Researcher: The target is a lysozyme inhibitor LprI-like N-terminal domain-containing protein from Alphaproteobacteria.

Target sequence: MFALILVGSLLASSQVKPSSQAEVRDICSLQNFSQVAFGNCLKAYVGESATRLATAERDAVARIENWDEDVRYRAQARGALATSNAEFLRFRARECGFASALAGGSIGTAREHWQLACVYELNISRAASLDGFVAGLPQRGS

Starting nanobody, numbered sequentially along the chain: EVQLVESGGGLVQAGGSLRLSCVASGITFGLYDMAWYRQPPGNERDWVATIIDDLTFYADSVKGRFTVSRDNAKNTLYLQMNSLEPEDTATYYCWDGQRRIWGQGTLVTVSS

Modeller: All structures here are computed rather than measured, so read every effect on binding as a prediction.

Researcher: Would M34I+A59Q strengthen how the binder grips the target?

Modeller: No, the predicted grip is far weaker than that of the reference, meaning the best design so far, here the starting nanobody. Neither M34 in the binder's CDR1 loop nor A59 in CDR2 has a steady contact with the target, yet the variant finds no reliable binding position. The contacts don't explain this, and neither replacement can be singled out. Both are dropped.

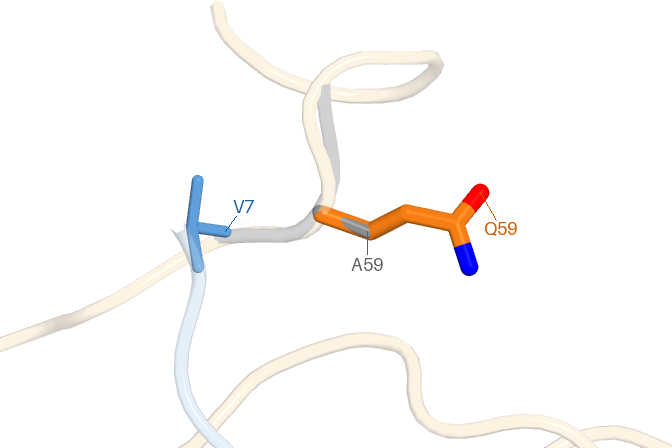
A59Q near target V7, with the variant laid onto the reference pose, the old side chain in gray, the new one in orange and the target in blue. Here and below, any dashes link polar atoms that lie close in one sampled model; the text counts only contacts that most of the models share.

Researcher: How would you characterise the impact of Q98N, in CDR3, on the bound state?

Modeller: The modelled bound state is essentially unaltered. The binder's Q98 rests against target L89, and asparagine, with the same amide on a shorter side chain, still reaches it. Keeping that contact plausibly accounts for the similar result. The reference stays as it is.

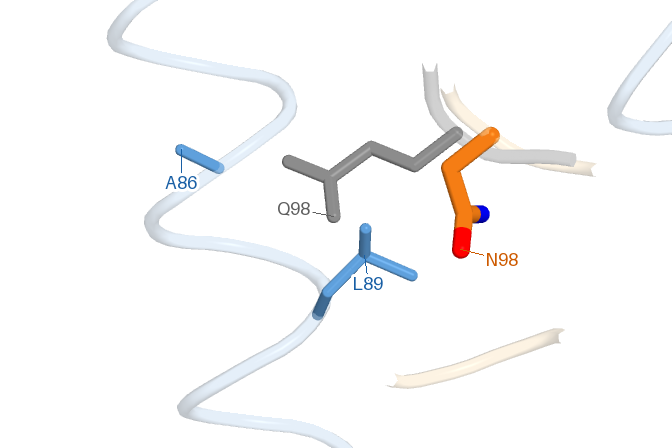
Q98N beside target A86 and L89.

Researcher: Describe how the D53I variant binds the target compared with the reference.

Modeller: It is predicted to bind much more weakly, with no dependable pose. In CDR2, the binder's D53 forms a salt bridge with target R92 and lies against target A93. Isoleucine has no charge to offer the arginine, so losing that pairing is the likely cause. D53 stays.

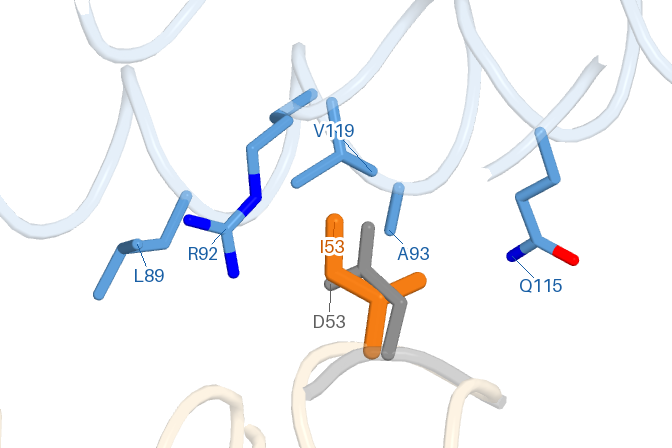
D53I laid onto the reference pose, with target L89, R92, A93, Q115 and V119.

Researcher: Does L55Y+Y58N, both in CDR2, strengthen how the binder holds onto the target?

Modeller: No, predicted binding gets far weaker. The binder's L55 nestles against target Q115, L116 and V119, whereas tyrosine meets target K43 and L116. Binder position 58 has no steady contact before or after. The pose shifts, and the binder's framework W47 and CDR3 W95 lose their contacts with target I5 and F2, respectively. The larger ring may fit poorly where leucine sits, but Y58N could also disturb the loop. Neither is kept.

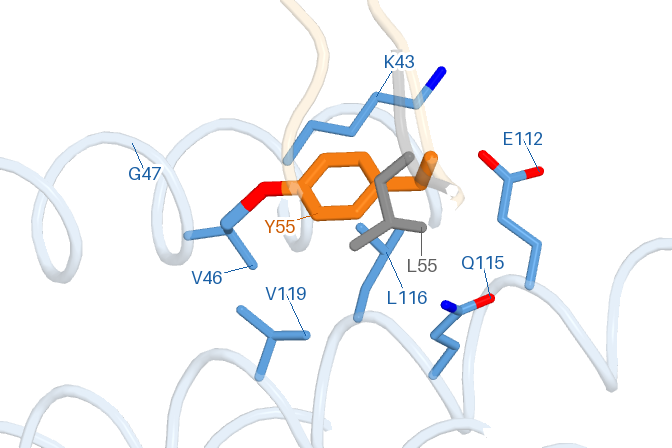
L55Y with target K43, V46, G47, E112, Q115, L116 and V119.

Researcher: If F57E were adopted, would it be worth keeping for binding purposes?

Modeller: No, predicted binding declines sharply, and the complex has no convincing arrangement. The binder's F57, in CDR2, lies against target L6, K43 and V46. A glutamate might seem a good partner for the lysine, but much of a lysine side chain is hydrocarbon, and the other neighbours are nonpolar. That surface probably suits a ring better than a charge that prefers water.

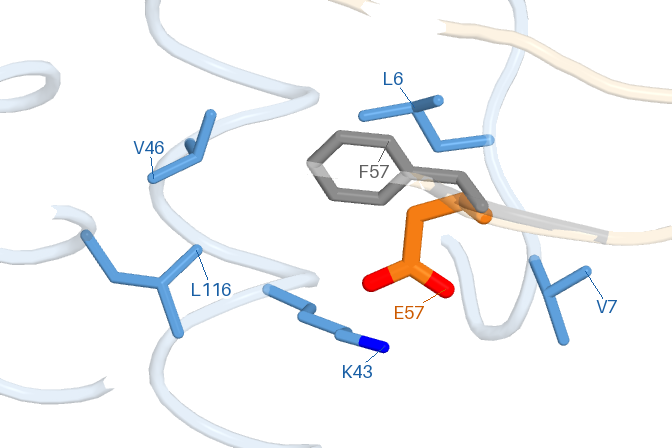
F57E laid onto the reference pose, with target L6, V7, K43, V46 and L116.

Researcher: Does D53P weaken the interaction between the binder and the target?

Modeller: Yes, it greatly weakens the predicted interaction, leaving the binder's placement uncertain. Like isoleucine, proline cannot reproduce the salt bridge to target R92. It also restricts the backbone, which may strain CDR2, but the missing negative charge is what the two replacements share.

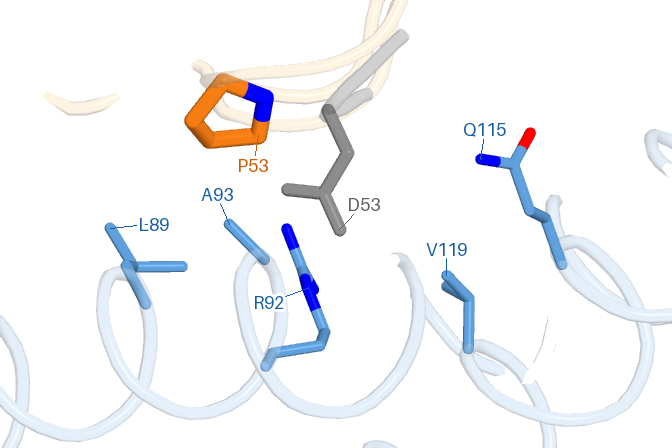
D53P with target L89, R92, A93, Q115 and V119.

Researcher: Would F57G strengthen the binder's grip?

Modeller: No, the computed grip is far weaker, and no reliable pose emerges. Glycine removes the side chain that covers target L6, K43 and V46. Since it adds no charge, this suggests that losing the ring is damaging in itself. The reference keeps F57.

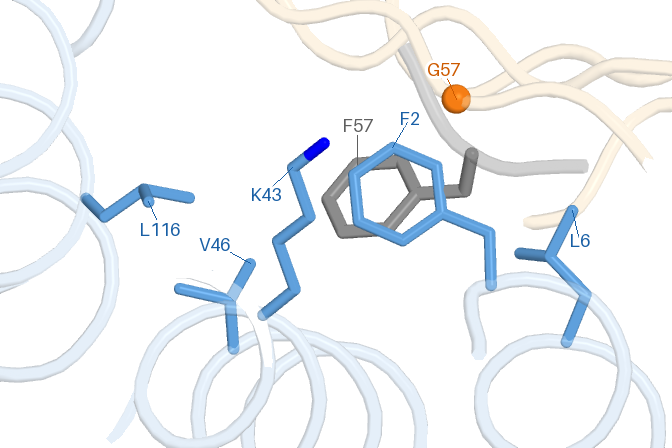
F57G with target F2, L6, K43, V46 and L116.

Researcher: What impact does F29L+D54L have on the bound state?

Modeller: The predicted bound state is strongly destabilised. In the reference, the binder's F29 in CDR1 sits against target A86, while its D54 in CDR2 only grazes target Q115. The variant has no trustworthy pose to compare with that. One leucine replaces a flat ring and the other an acidic group, and either could be responsible. Both are discarded.

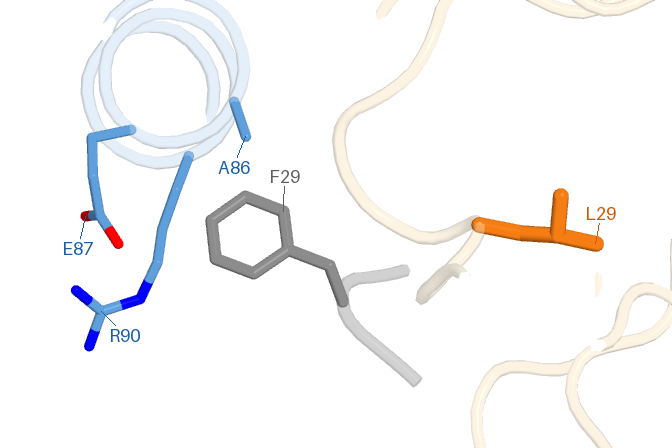
F29L laid onto the reference pose, with target A86, E87 and R90.

Researcher: How does the F57L variant bind compared with the reference?

Modeller: Much more weakly, by prediction, and again without a settled position. Leucine keeps the hydrophobic character of the binder's F57 but is smaller and branched. Hydrophobicity alone therefore seems insufficient against target L6, K43 and V46, and the breadth of the ring probably matters.

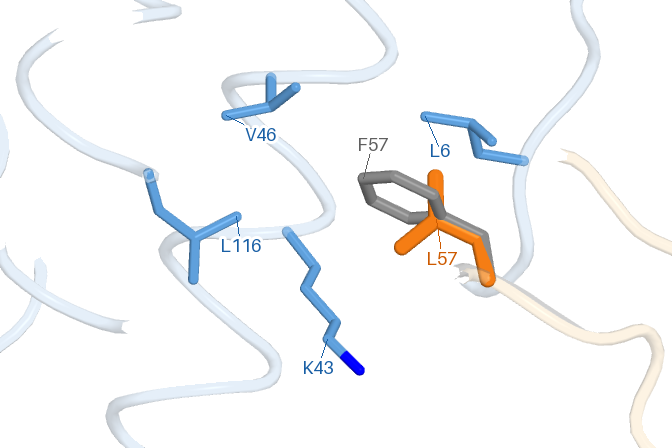
F57L laid onto the reference pose, with target L6, K43, V46 and L116.

Researcher: Does Y32F, in CDR1, strengthen the binder's hold?

Modeller: Yes, it strengthens predicted binding. The binder's Y32 lies against target L89 and A93, while F32 contacts target A86, L89 and R90. Nearby, the binder's F29 gains a backbone hydrogen bond with target R90. Removing the hydroxyl, which is costly to bury without a partner, may let the ring settle more comfortably along this helix. The Y32F design becomes the reference.

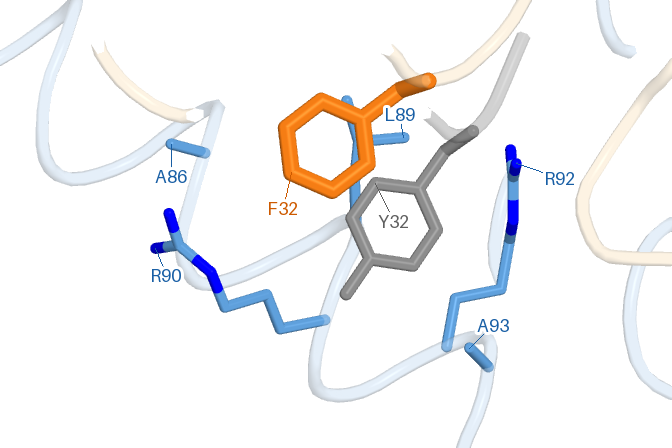
Y32F with target A86, L89, R90, R92 and A93.

Researcher: With F32 in place, would F57L be worth keeping?

Modeller: No, predicted binding declines steeply, with no reliable pose. In this reference, the binder's F57 contacts target K43, V46 and L116, spanning helical residues that are far apart in sequence. Leucine falls short in both backgrounds, which supports the inference that this patch needs the larger, flat side chain.

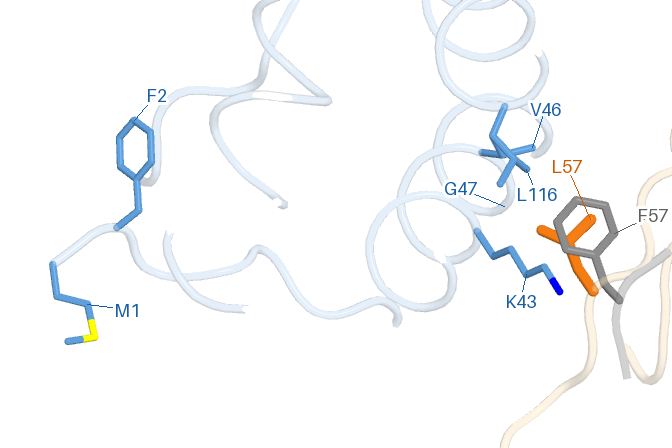
F57L with target M1, F2, K43, V46, G47 and L116.

Researcher: Does F29M+L55K weaken the interaction?

Modeller: Yes, the modelled interaction is far weaker, and the binder cannot be placed with confidence. Its F29 now covers target A82, T83 and A86, besides the backbone hydrogen bond with target R90, and its L55 rests on target Q115 and L116. Methionine trades a rigid ring for a flexible chain, while lysine brings charge to a largely nonpolar contact. Either could hurt, and neither is carried forward.

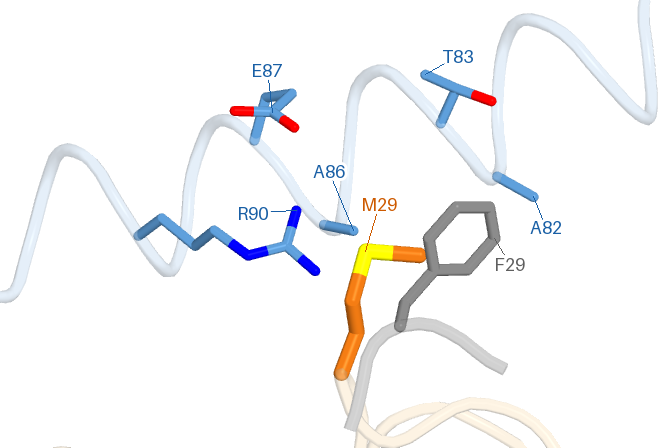
F29M laid onto the reference pose, with target A82, T83, A86, E87 and R90.

Researcher: Would F29Y+L55F strengthen the grip on the target?

Modeller: No, the expected grip is much weaker, with no convincing pose. These replacements are chemically milder: one adds a hydroxyl to the ring beside target A82, T83 and A86, and the other adds bulk beside target Q115 and L116. One or both sites may be sensitive to shape, though the pair cannot tell us which. The binder keeps F29 and L55.

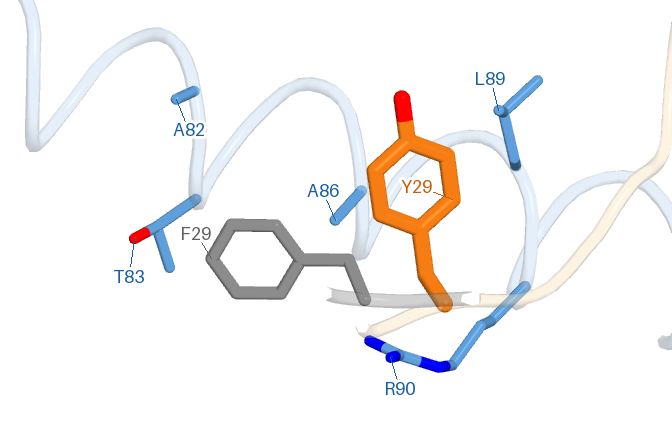
F29Y with target A82, T83, A86, L89 and R90.

Researcher: How would you characterise the impact of G97L+Q98N, both in CDR3, on the bound state?

Modeller: The predicted bound state is stabilised. The binder's G97 has no steady contact, while L97 lightly brushes target A50 and A54. Its Q98 rests on target L89, while N98 forms a hydrogen bond with target E57. In CDR2, the binder's L55 also gains contact with target E112.

Q98N alone makes little difference in the starting design, so the leucine may help position the loop for the new hydrogen bond. But F32 is also present now, and G97L is not tried alone, so the credit goes to the pair. Both join Y32F in the reference.

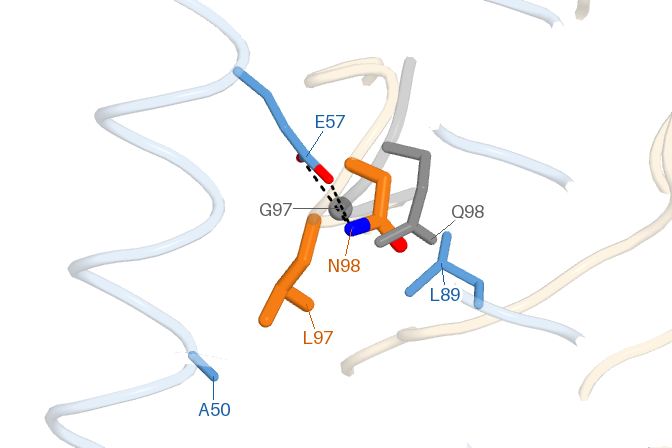
G97L+Q98N with target A50, E57 and L89.

Researcher: Describe how the R100D variant binds compared with the reference.

Modeller: It is predicted to bind more tightly. The binder's R100, in CDR3, lies against target R58, putting like charges close together. Aspartate keeps the contact and forms a salt bridge there, and the binder's N98 also settles against target E57. Turning repulsion into attraction is the likely reason for the gain. R100D is added to the reference.

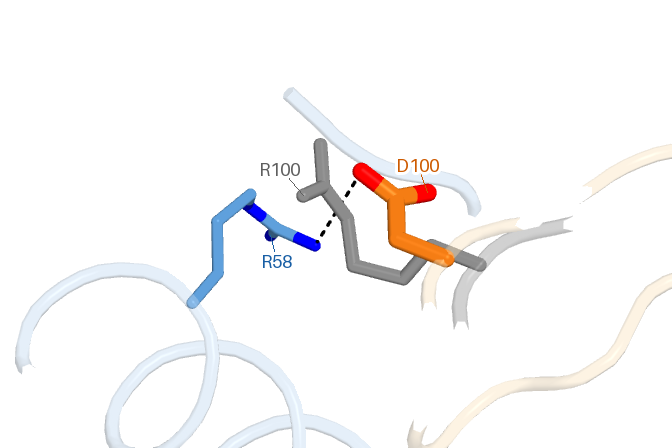
R100D beside target R58.

Researcher: Does D53Y strengthen how the binder holds on?

Modeller: No, predicted binding gets far weaker. Tyrosine keeps the contact with target A93 and reaches target Q115, but gives up the salt bridge with target R92. The pose shifts, and other CDR2 contacts go with it: the hydrogen bond from binder D54 to target Q115, the contact of binder L55 with target E112, and the backbone hydrogen bond between binder T56 and target K43. Together with the isoleucine and proline results, this suggests that the small acidic residue anchors the loop. D53 stays.

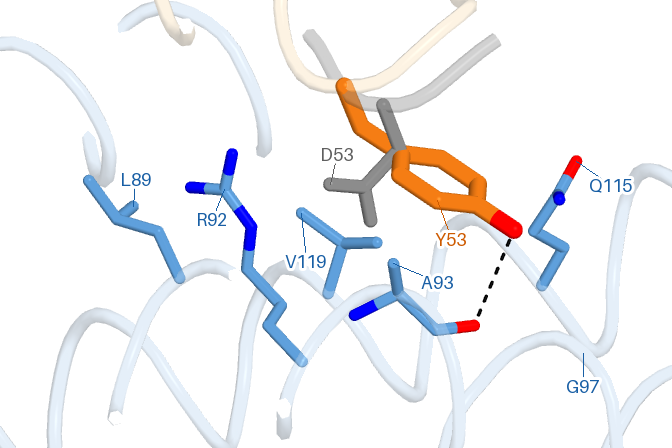
D53Y with target L89, R92, A93, G97, Q115 and V119.

Researcher: If F32V were adopted, would it be worth keeping?

Modeller: No, predicted binding declines greatly. The binder's F32 spreads across target A86, L89 and R90, whereas valine only just reaches L89. Both tyrosine and phenylalanine make fuller contact, so this site appears to need a ring's reach, preferably without the hydroxyl. The reference is unchanged.

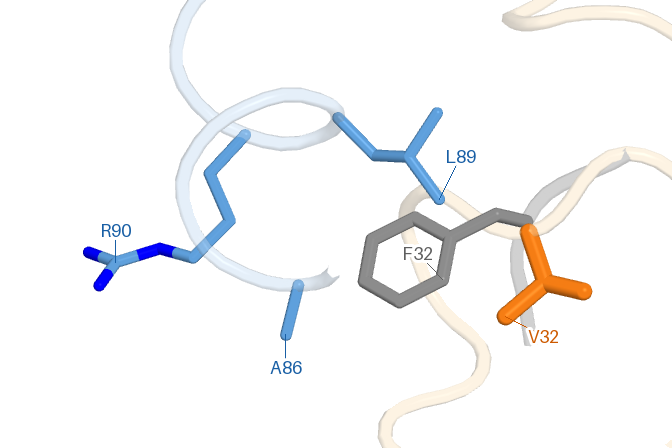
F32V with target A86, L89 and R90.

Researcher: Which design is best overall?

Modeller: The one carrying Y32F+G97L+Q98N+R100D. It is predicted to bind far better than the starting nanobody, and its interface is modelled with confidence.

Its sequence: EVQLVESGGGLVQAGGSLRLSCVASGITFGLFDMAWYRQPPGNERDWVATIIDDLTFYADSVKGRFTVSRDNAKNTLYLQMNSLEPEDTATYYCWDLNRDIWGQGTLVTVSS

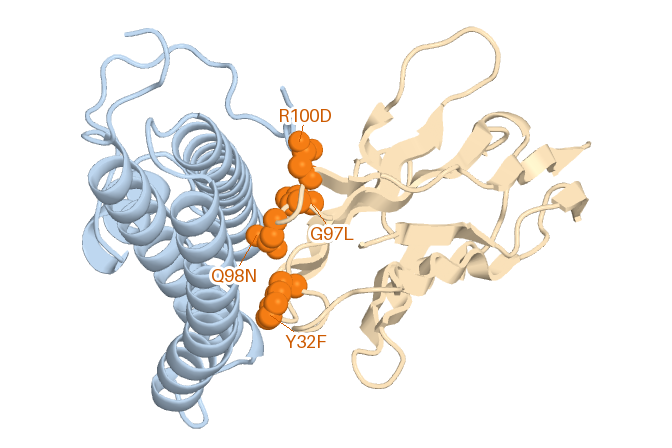
The whole final complex, with the target in pale blue, the binder in pale orange and the side chains that differ from the start as orange spheres.

Researcher: What does this target want from a binder?

Modeller: The predictions favor aromatic rings on its helical surfaces and acidic residues opposite its arginines. Phenylalanine suits binder position 32, against target A86, L89 and R90, and binder position 57, against target K43, V46 and L116. Binder D53 pairs with target R92, as does the unvaried D33, and binder D100 pairs with target R58. In CDR3, the predictions also favor L97 together with N98, whose amide hydrogen bonds to target E57.

The rest of the binder's interface comes from F29 on target T83, A86 and R90, L55 on target E112, Q115 and L116, and hydrogen bonds from D54 to target Q115 and the T56 backbone to target K43. Keeping these is the cautious choice, though F29, D54 and L55 are only replaced in paired changes and T56 is never varied.

The predictions argue against smaller, nonaromatic side chains at binder positions 32 and 57, losing the negative charge at 53, and placing a positive charge opposite target R58.